User: The target is glycine cleavage system H protein 1 from Clostridia: MKVLEDLYYSKDHVWVKVEGDKAYIGITDYAQDSLGDAEYIELPEVGTEFTAGDVLGVIESAKAASDVYIPVDGEVIEVNNAVAEDPSLVNSDPYGSWLVAVRLKDKAQVEKLMKAEEYKKFLET

The starting nanobody is: QVQLQESGGGLVQAGGSLRLSCAASGSISDDYQMTWYRQAPGKQREWVATMFSGDRKVYASSVEGRFTLSRDNAKNTVYLQMNSLKPEDTAVYYCNLFDDFSSYWGQGTQVTVSS

This is the structural model for those sequences.
Amino acid sequence: MKVLEDLYYSKDHVWVKVEGDKAYIGITDYAQDSLGDAEYIELPEVGTEFTAGDVLGVIESAKAASDVYIPVDGEVIEVNNAVAEDPSLVNSDPYGSWLVAVRLKDKAQVEKLMKAEEYKKFLET
Amino acid sequence: QVQLQESGGGLVQAGGSLRLSCAASGSISDDYQMTWYRQAPGKQREWVATMFSGDRKVYASSVEGRFTLSRDNAKNTVYLQMNSLKPEDTAVYYCNLFDDFSSYWGQGTQVTVSS
Repeated sequence: MKVLEDLYYSKDHVWVKVEGDKAYIGITDYAQDSLGDAEYIELPEVGTEFTAGDVLGVIESAKAASDVYIPVDGEVIEVNNAVAEDPSLVNSDPYGSWLVAVRLKDKAQVEKLMKAEEYKKFLET
Repeated sequence: QVQLQESGGGLVQAGGSLRLSCAASGSISDDYQMTWYRQAPGKQREWVATMFSGDRKVYASSVEGRFTLSRDNAKNTVYLQMNSLKPEDTAVYYCNLFDDFSSYWGQGTQVTVSS
């Protein structure tokens, strides 16, 4: 399972990349492998406000439907429409297939998430 | 540092064609994503199409079959061939490059489709 070094990770297998006051959010390689071939993705609209722990979207395969839990507070400023149109992108390139970008309300929330080494250990338990 | 330059916009009658270009200068990786968006006056920015470095192309349903992405790797340029244009396609067209978690925007090029 691929784990990138410069991301933050949640227990729900969501990655976060901070860029200034915004963050890109997607699912990990572990999550896409566990889910199977994605057939449908539901994403929020730009302007939607979230609190950490909310469901930001849904990814469905023939095998399962999985809620995607946002790990930080933020307002959606970008949605990756190409991924919604072609869900298999999350399987082929999970780390290039960001789902939303949000404007962060509190960057300290990101620092409470796991870094790559902690996430690798988490995957082993 | 990456800079983007759009070109190829203009005035065309309905049913006509235009070819937009988005040229990238600077250092980009082999795994970039180049996206076209458009924005009509008073409306939100709308996704049009995305080109991936491996020739994977994804189109909005409103343009699929009429618009075609292509690229020239020697020039670091992605093209949007727009055929069968409709008045509803009138907008400022923007290119966006996403590379290594960084996002870059062009200044836009106006497309006007008259009836």

Where do they meet?

Model: Numbering each chain sequentially, binder Trp47 and CDR2 cover the helical stretch around target Ala82 and Leu89. CDR3 reaches target Leu7, Trp15, Lys17, Tyr24 and Trp98, while CDR1's Gln33 hydrogen-bonds to the target's Gly96 backbone. All structures and binding outcomes here are predictions, with no measurements behind them.

User: What does the first round's replacement, Asp31Ser in CDR1, do?

Model: Predicted affinity is essentially unchanged. Neither side chain holds a steady contact with the target, so the starting design remains the template.

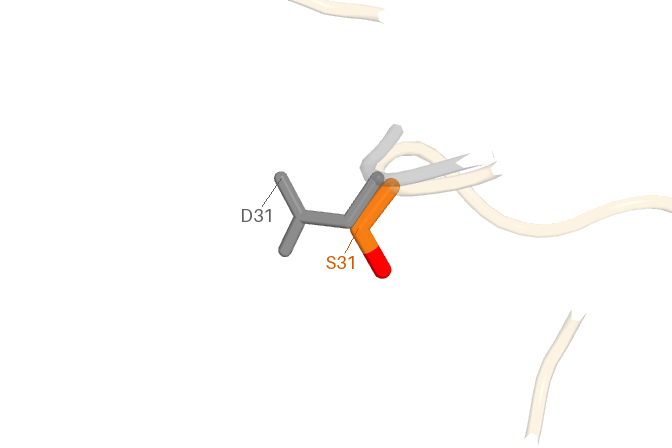
Asp31Ser, with no target residue near enough to draw; close-ups show old side chains gray, new ones orange and target residues blue. Only one of the repeated predictions is pictured each time, with dashes for its possible hydrogen bonds; only those that persist from model to model count as bonds in the text.

User: And Arg56Phe in CDR2?

Model: Predicted affinity decreases sharply. Arginine forms a salt bridge with target Asp86, hydrogen-bonds to Ser88 and Ser92, and lies against Leu89. Phenylalanine touches Asp86 and Leu89 but cannot supply those polar bonds, which probably explains the drop.

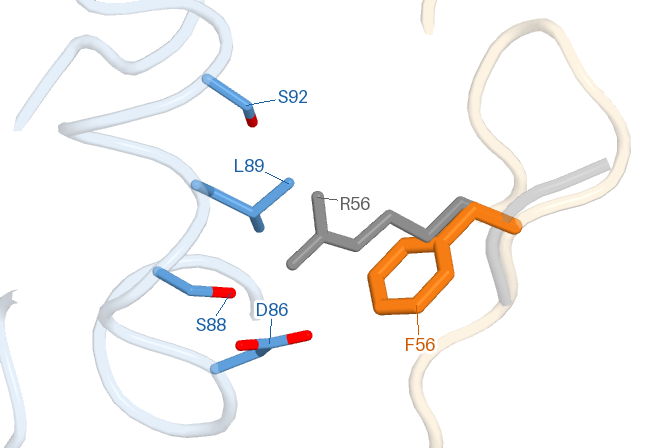
Arg56Phe beside target Asp86, Ser88, Leu89 and Ser92.

User: What about Phe52Met, also in CDR2?

Model: It is expected to enhance affinity, and joins the template. Phenylalanine contacts target Ala82 and Leu89, methionine only Leu89. A flexible chain may fit here more comfortably than a rigid ring.

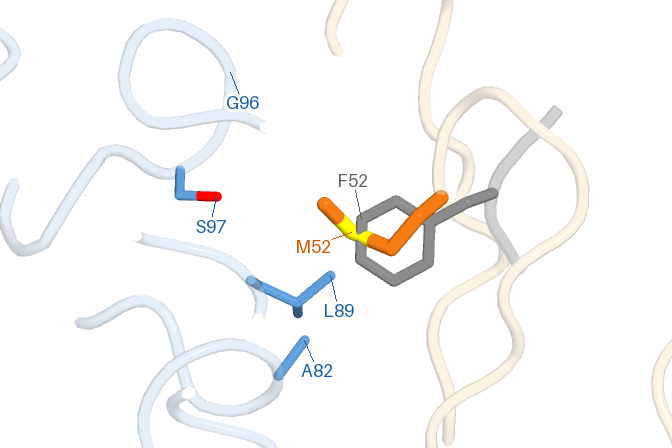
Phe52Met near target Ala82 and Leu89.

User: How does Thr50Ser + Tyr59Phe + Phe98Gly fare?

Model: Predicted affinity decreases greatly, and no reliable binding arrangement emerges. In the template, Thr50 meets target Ala82, Tyr59 grazes Glu85, and CDR3's Phe98 rests against target Tyr24 and Trp98. Losing that aromatic packing is a plausible cause, though the replacements cannot be separated.

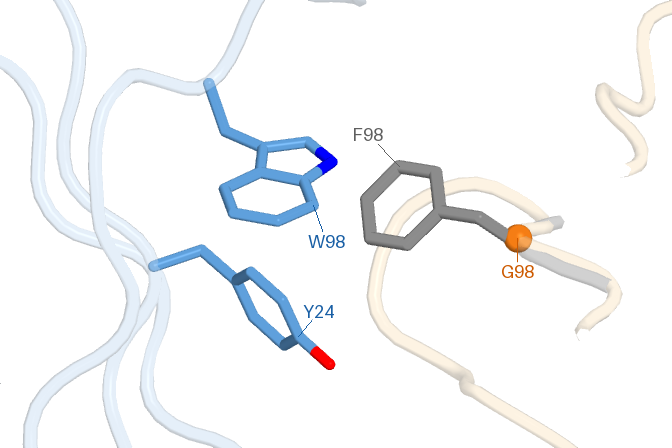
Phe98Gly laid onto the template's pose, beside target Tyr24 and Trp98.

User: Met52Ala + Ser102Glu?

Model: Predicted affinity increases, and both are carried forward. Alanine still reaches target Leu89, and neighboring binder Ser53 gains a hydrogen bond to Asp93. In CDR3, Glu102 puts a like charge near target Glu19, which serine only brushed. The smaller residue 52 may let CDR2 settle, but neither replacement earns sole credit.

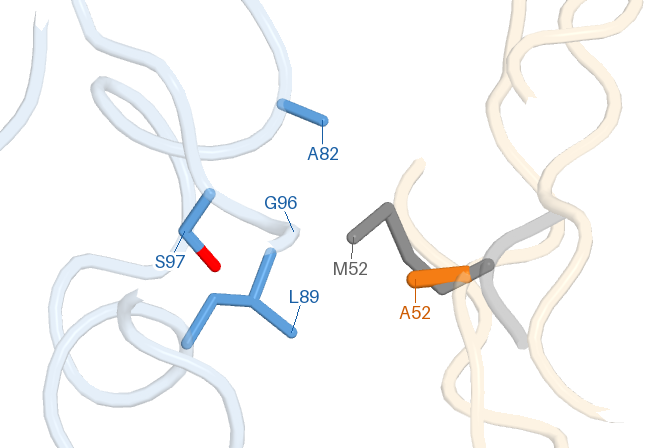
Met52Ala near target Ala82 and Leu89.

User: What happens with Ser53Arg + Ser103Tyr?

Model: The pair is expected to reduce affinity greatly. Arg53 trades serine's hydrogen bond to target Asp93 for a salt bridge. In CDR3, Ser103 only skims target Tyr24, whereas tyrosine lies against Tyr24 and Trp98 and hydrogen-bonds to the latter. These favorable-looking contacts do not explain the loss.

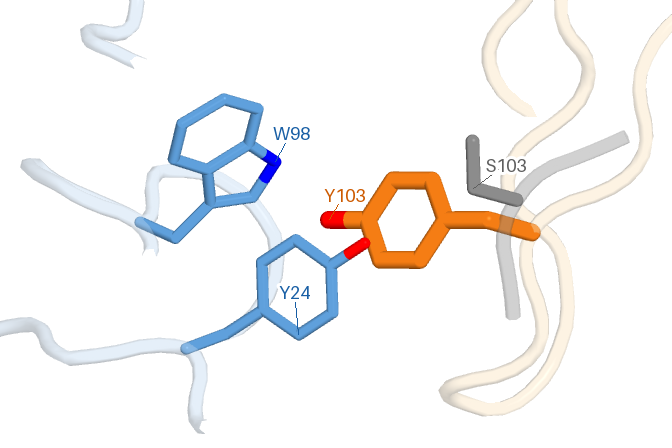
Ser103Tyr beside target Tyr24 and Trp98.

User: And Phe98Trp + Ser103Tyr?

Model: Again, predicted affinity decreases steeply. The new tryptophan keeps phenylalanine's partners, target Tyr24 and Trp98, and Tyr103 meets them as before. Binder Arg45 also gains a salt bridge to Glu78. Crowding is conceivable, and Tyr103, common to both rounds, is a suspect, but it is never tested alone.

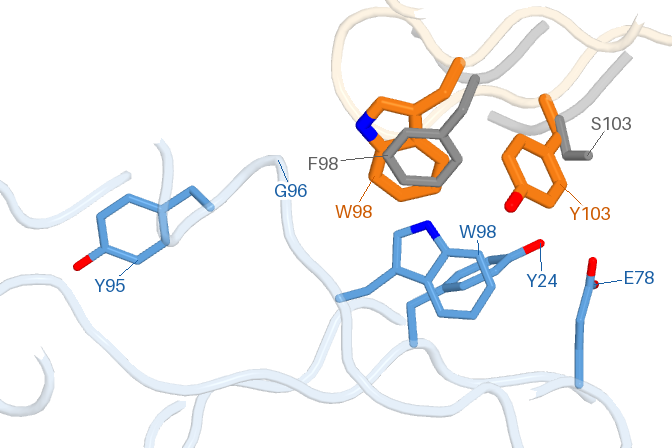
Phe98Trp + Ser103Tyr around target Tyr24, Glu78 and Trp98.

User: What does Asp31Ser do on the current template?

Model: Predicted affinity stays about level. Position 31 still has no lasting target contact with either residue, so aspartate stays.

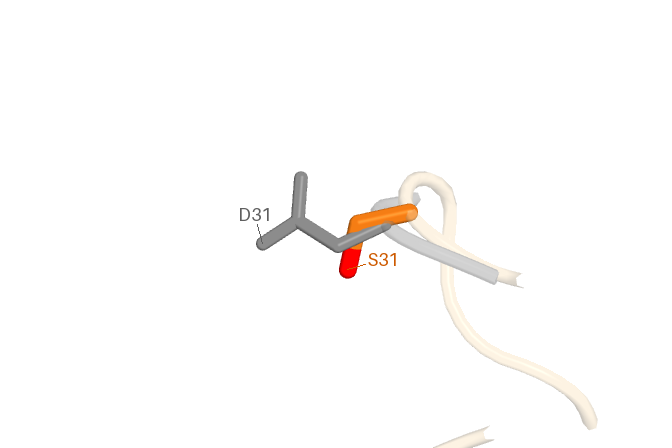
Asp31Ser, with no target residue within drawing range.

User: How about Phe101Leu in CDR3?

Model: It is expected to reduce affinity and is not adopted. Leucine keeps phenylalanine's contacts with target Leu4, Leu7, Trp15 and Lys17 and adds Tyr95. Elsewhere, binder Phe98 reaches Gly96, Glu102 forms a salt bridge with Lys17, and Ser103 hydrogen-bonds to Tyr24. The contacts leave this decrease unexplained.

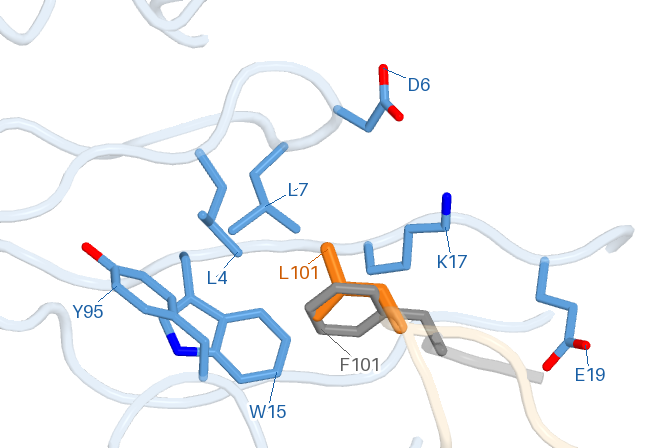
Phe101Leu among target Leu4, Leu7, Trp15, Lys17 and Tyr95.

User: And Asp31Ser + Tyr32Phe + Phe101Leu?

Model: Predicted affinity increases, making this the template. Previously without steady contacts, positions 31 and 32 now approach target Asp93: Ser31 hydrogen-bonds to it and Phe32 grazes it. Binder Gln33 switches its hydrogen bond from Gly96 to Asn80, while Leu101 again adds Tyr95 and Glu102 pairs with Lys17.

Separately, Asp31Ser is neutral and Phe101Leu unfavorable, so the gain seems to need Phe32 or the combination. Removing a negative charge may help once CDR1 sits beside Asp93.

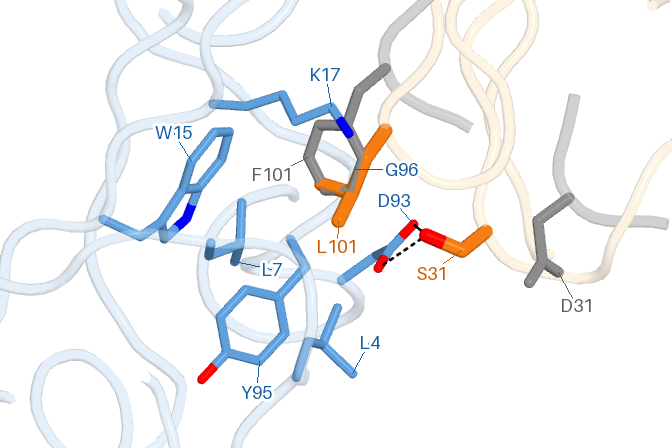
Phe101Leu and Asp31Ser with target Leu7, Trp15, Lys17, Asp93 and Tyr95.

User: What does Phe32Pro do?

Model: Predicted affinity decreases. The light contact with target Asp93 disappears, as do the hydrogen bonds from binder Ser31 and Ser53 to Asp93 and from Gln33 to Asn80. Proline's constrained backbone probably reshapes CDR1, disturbing its neighbors.

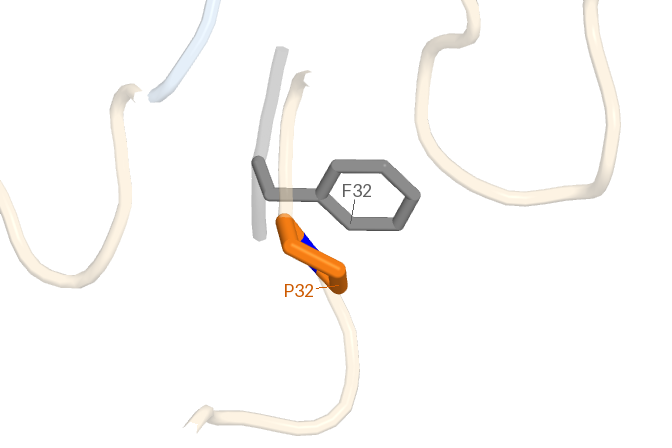
Phe32Pro, with no target residue close enough to show.

User: Leu101Ile?

Model: This replacement is expected to reduce affinity. Leucine's packing against five target residues gives way to a backbone hydrogen bond with Lys17, and Glu102 loses its salt bridge. Binder Phe98 gains contacts with Trp15 and Lys17, and Phe32 a backbone bond to Asp93, apparently without compensating. Isoleucine branches nearer the backbone, which may suit this largely hydrophobic patch less well.

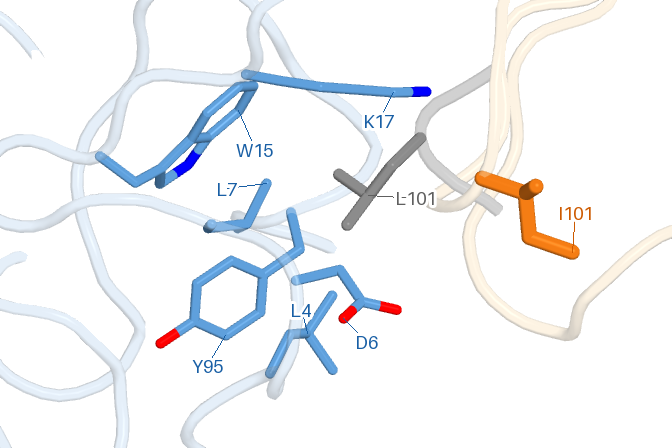
Leu101Ile near target Leu4, Leu7, Trp15, Lys17 and Tyr95.

User: What about Ser31Tyr?

Model: Predicted affinity decreases. Tyrosine leans against target Asp93 but loses serine's hydrogen bond. A short side chain probably places its hydroxyl better for that carboxylate.

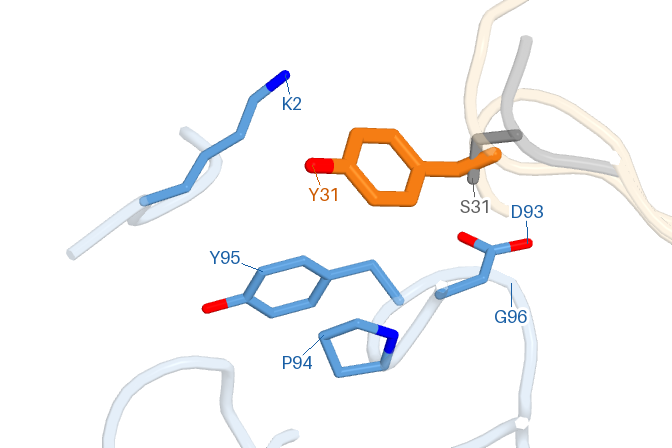
Ser31Tyr near target Asp93, Pro94 and Tyr95.

User: How does Ala52Ser + Arg56Tyr + Tyr59Leu compare?

Model: A large decrease in affinity is predicted. Ser52, like alanine in this template, only brushes target Leu89, and Leu59 loses a faint contact with Glu85. Tyr56 rests on Leu89 and Ser92 without arginine's salt bridge or hydrogen bonds. Given the Arg56Phe result, that is the likeliest cause.

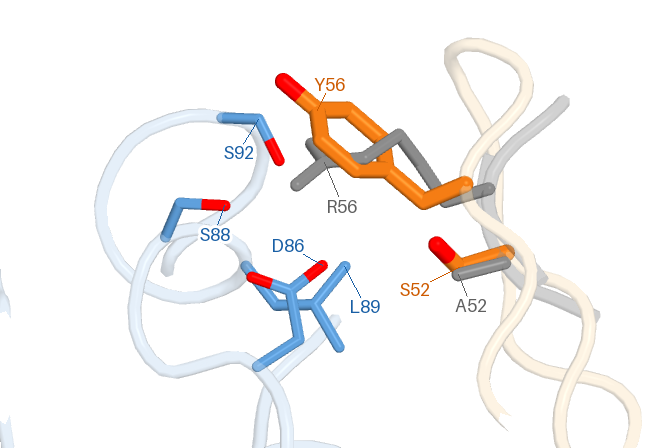
Arg56Tyr and Ala52Ser beside target Asp86, Ser88, Leu89 and Ser92.

User: And Ala52Val + Leu101Trp + Ser103Asp?

Model: Together they are expected to reduce affinity substantially. Val52 loses touch with target Leu89. Trp101 keeps Trp15 and Lys17 but exchanges Leu4, Leu7 and Tyr95 for Glu19 and Tyr24. Asp103 retains serine's hydrogen bond to Tyr24, loses its backbone bond to Glu19, and pairs with Lys22 while approaching negatively charged Glu78.

Binder Gln33 returns from Asn80 to Gly96, and both serine bonds to Asp93 vanish. This suggests a shifted binder, with no single replacement clearly responsible.

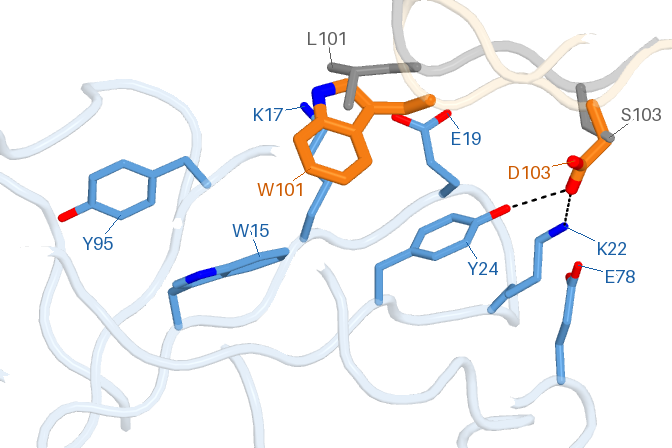
Leu101Trp and Ser103Asp, with the old binder laid onto the new pose, near target Trp15, Lys17, Glu19, Lys22, Tyr24 and Glu78.

User: What about Ser31Tyr + Val58Trp + Leu101Ile?

Model: Predicted affinity decreases drastically, with no dependable model of the complex. Tyr31 and Ile101 are each unfavorable alone. CDR2's Val58 nestles against target Ala82, Glu85 and Asp86, where tryptophan may be too bulky, but its share is unknown.

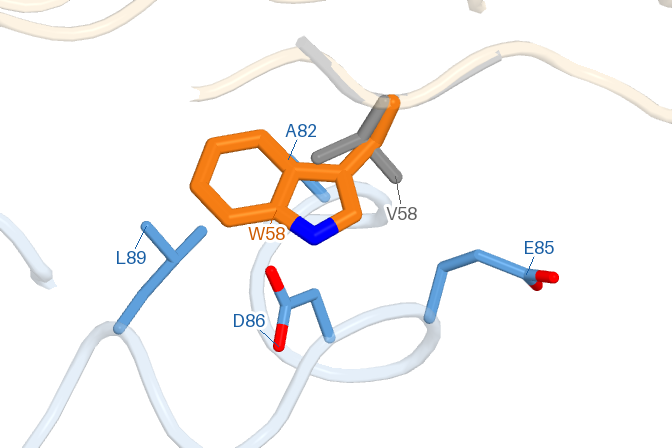
Val58Trp laid onto the template's pose, near target Ala82, Glu85 and Asp86.

User: Which design comes out best?

Model: The template carrying Asp31Ser + Tyr32Phe + Phe52Ala + Phe101Leu + Ser102Glu, which has a confidently modelled interface and far higher predicted affinity than the start: QVQLQESGGGLVQAGGSLRLSCAASGSISDSFQMTWYRQAPGKQREWVATMASGDRKVYASSVEGRFTLSRDNAKNTVYLQMNSLKPEDTAVYYCNLFDDLESYWGQGTQVTVSS

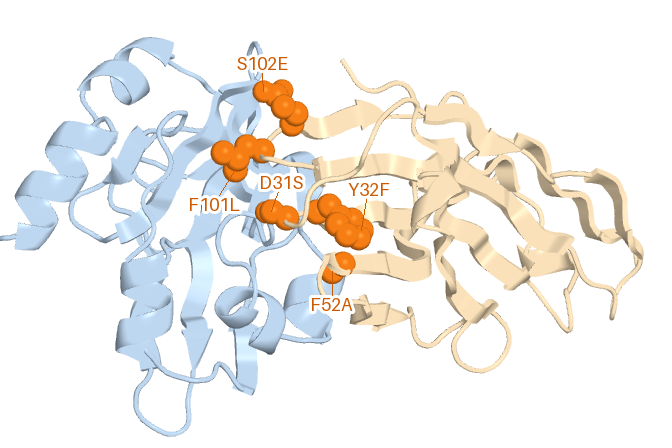
The final complex, target pale blue and binder pale orange, with side chains that differ from the start as orange spheres.

User: What does this target want from a binder?

Model: The predictions favor Arg56 against target Asp86, Ser88 and Ser92, with a small residue 52 nearby and Trp47, Thr50 and Val58 covering Ala82. They favor short hydrogen-bond donors at binder positions 31 and 53 for target Asp93, alongside Phe32 and a Gln33 that reaches Asn80.

In CDR3, the preferred arrangement has Phe98 against target Tyr24 and Trp98, Glu102 by Lys17, and Ser103 at Tyr24. Leu101 suits the patch around target Leu7 and Trp15, but improves on phenylalanine only in company with the CDR1 replacements.

The predictions argue against aromatics at binder position 56, proline at 32, tyrosine at 31 and isoleucine at 101. Bulky replacements at 53, 58, 98, 101 and 103 also fare poorly, though only combinations test them. Extra contacts alone do not guarantee higher predicted affinity.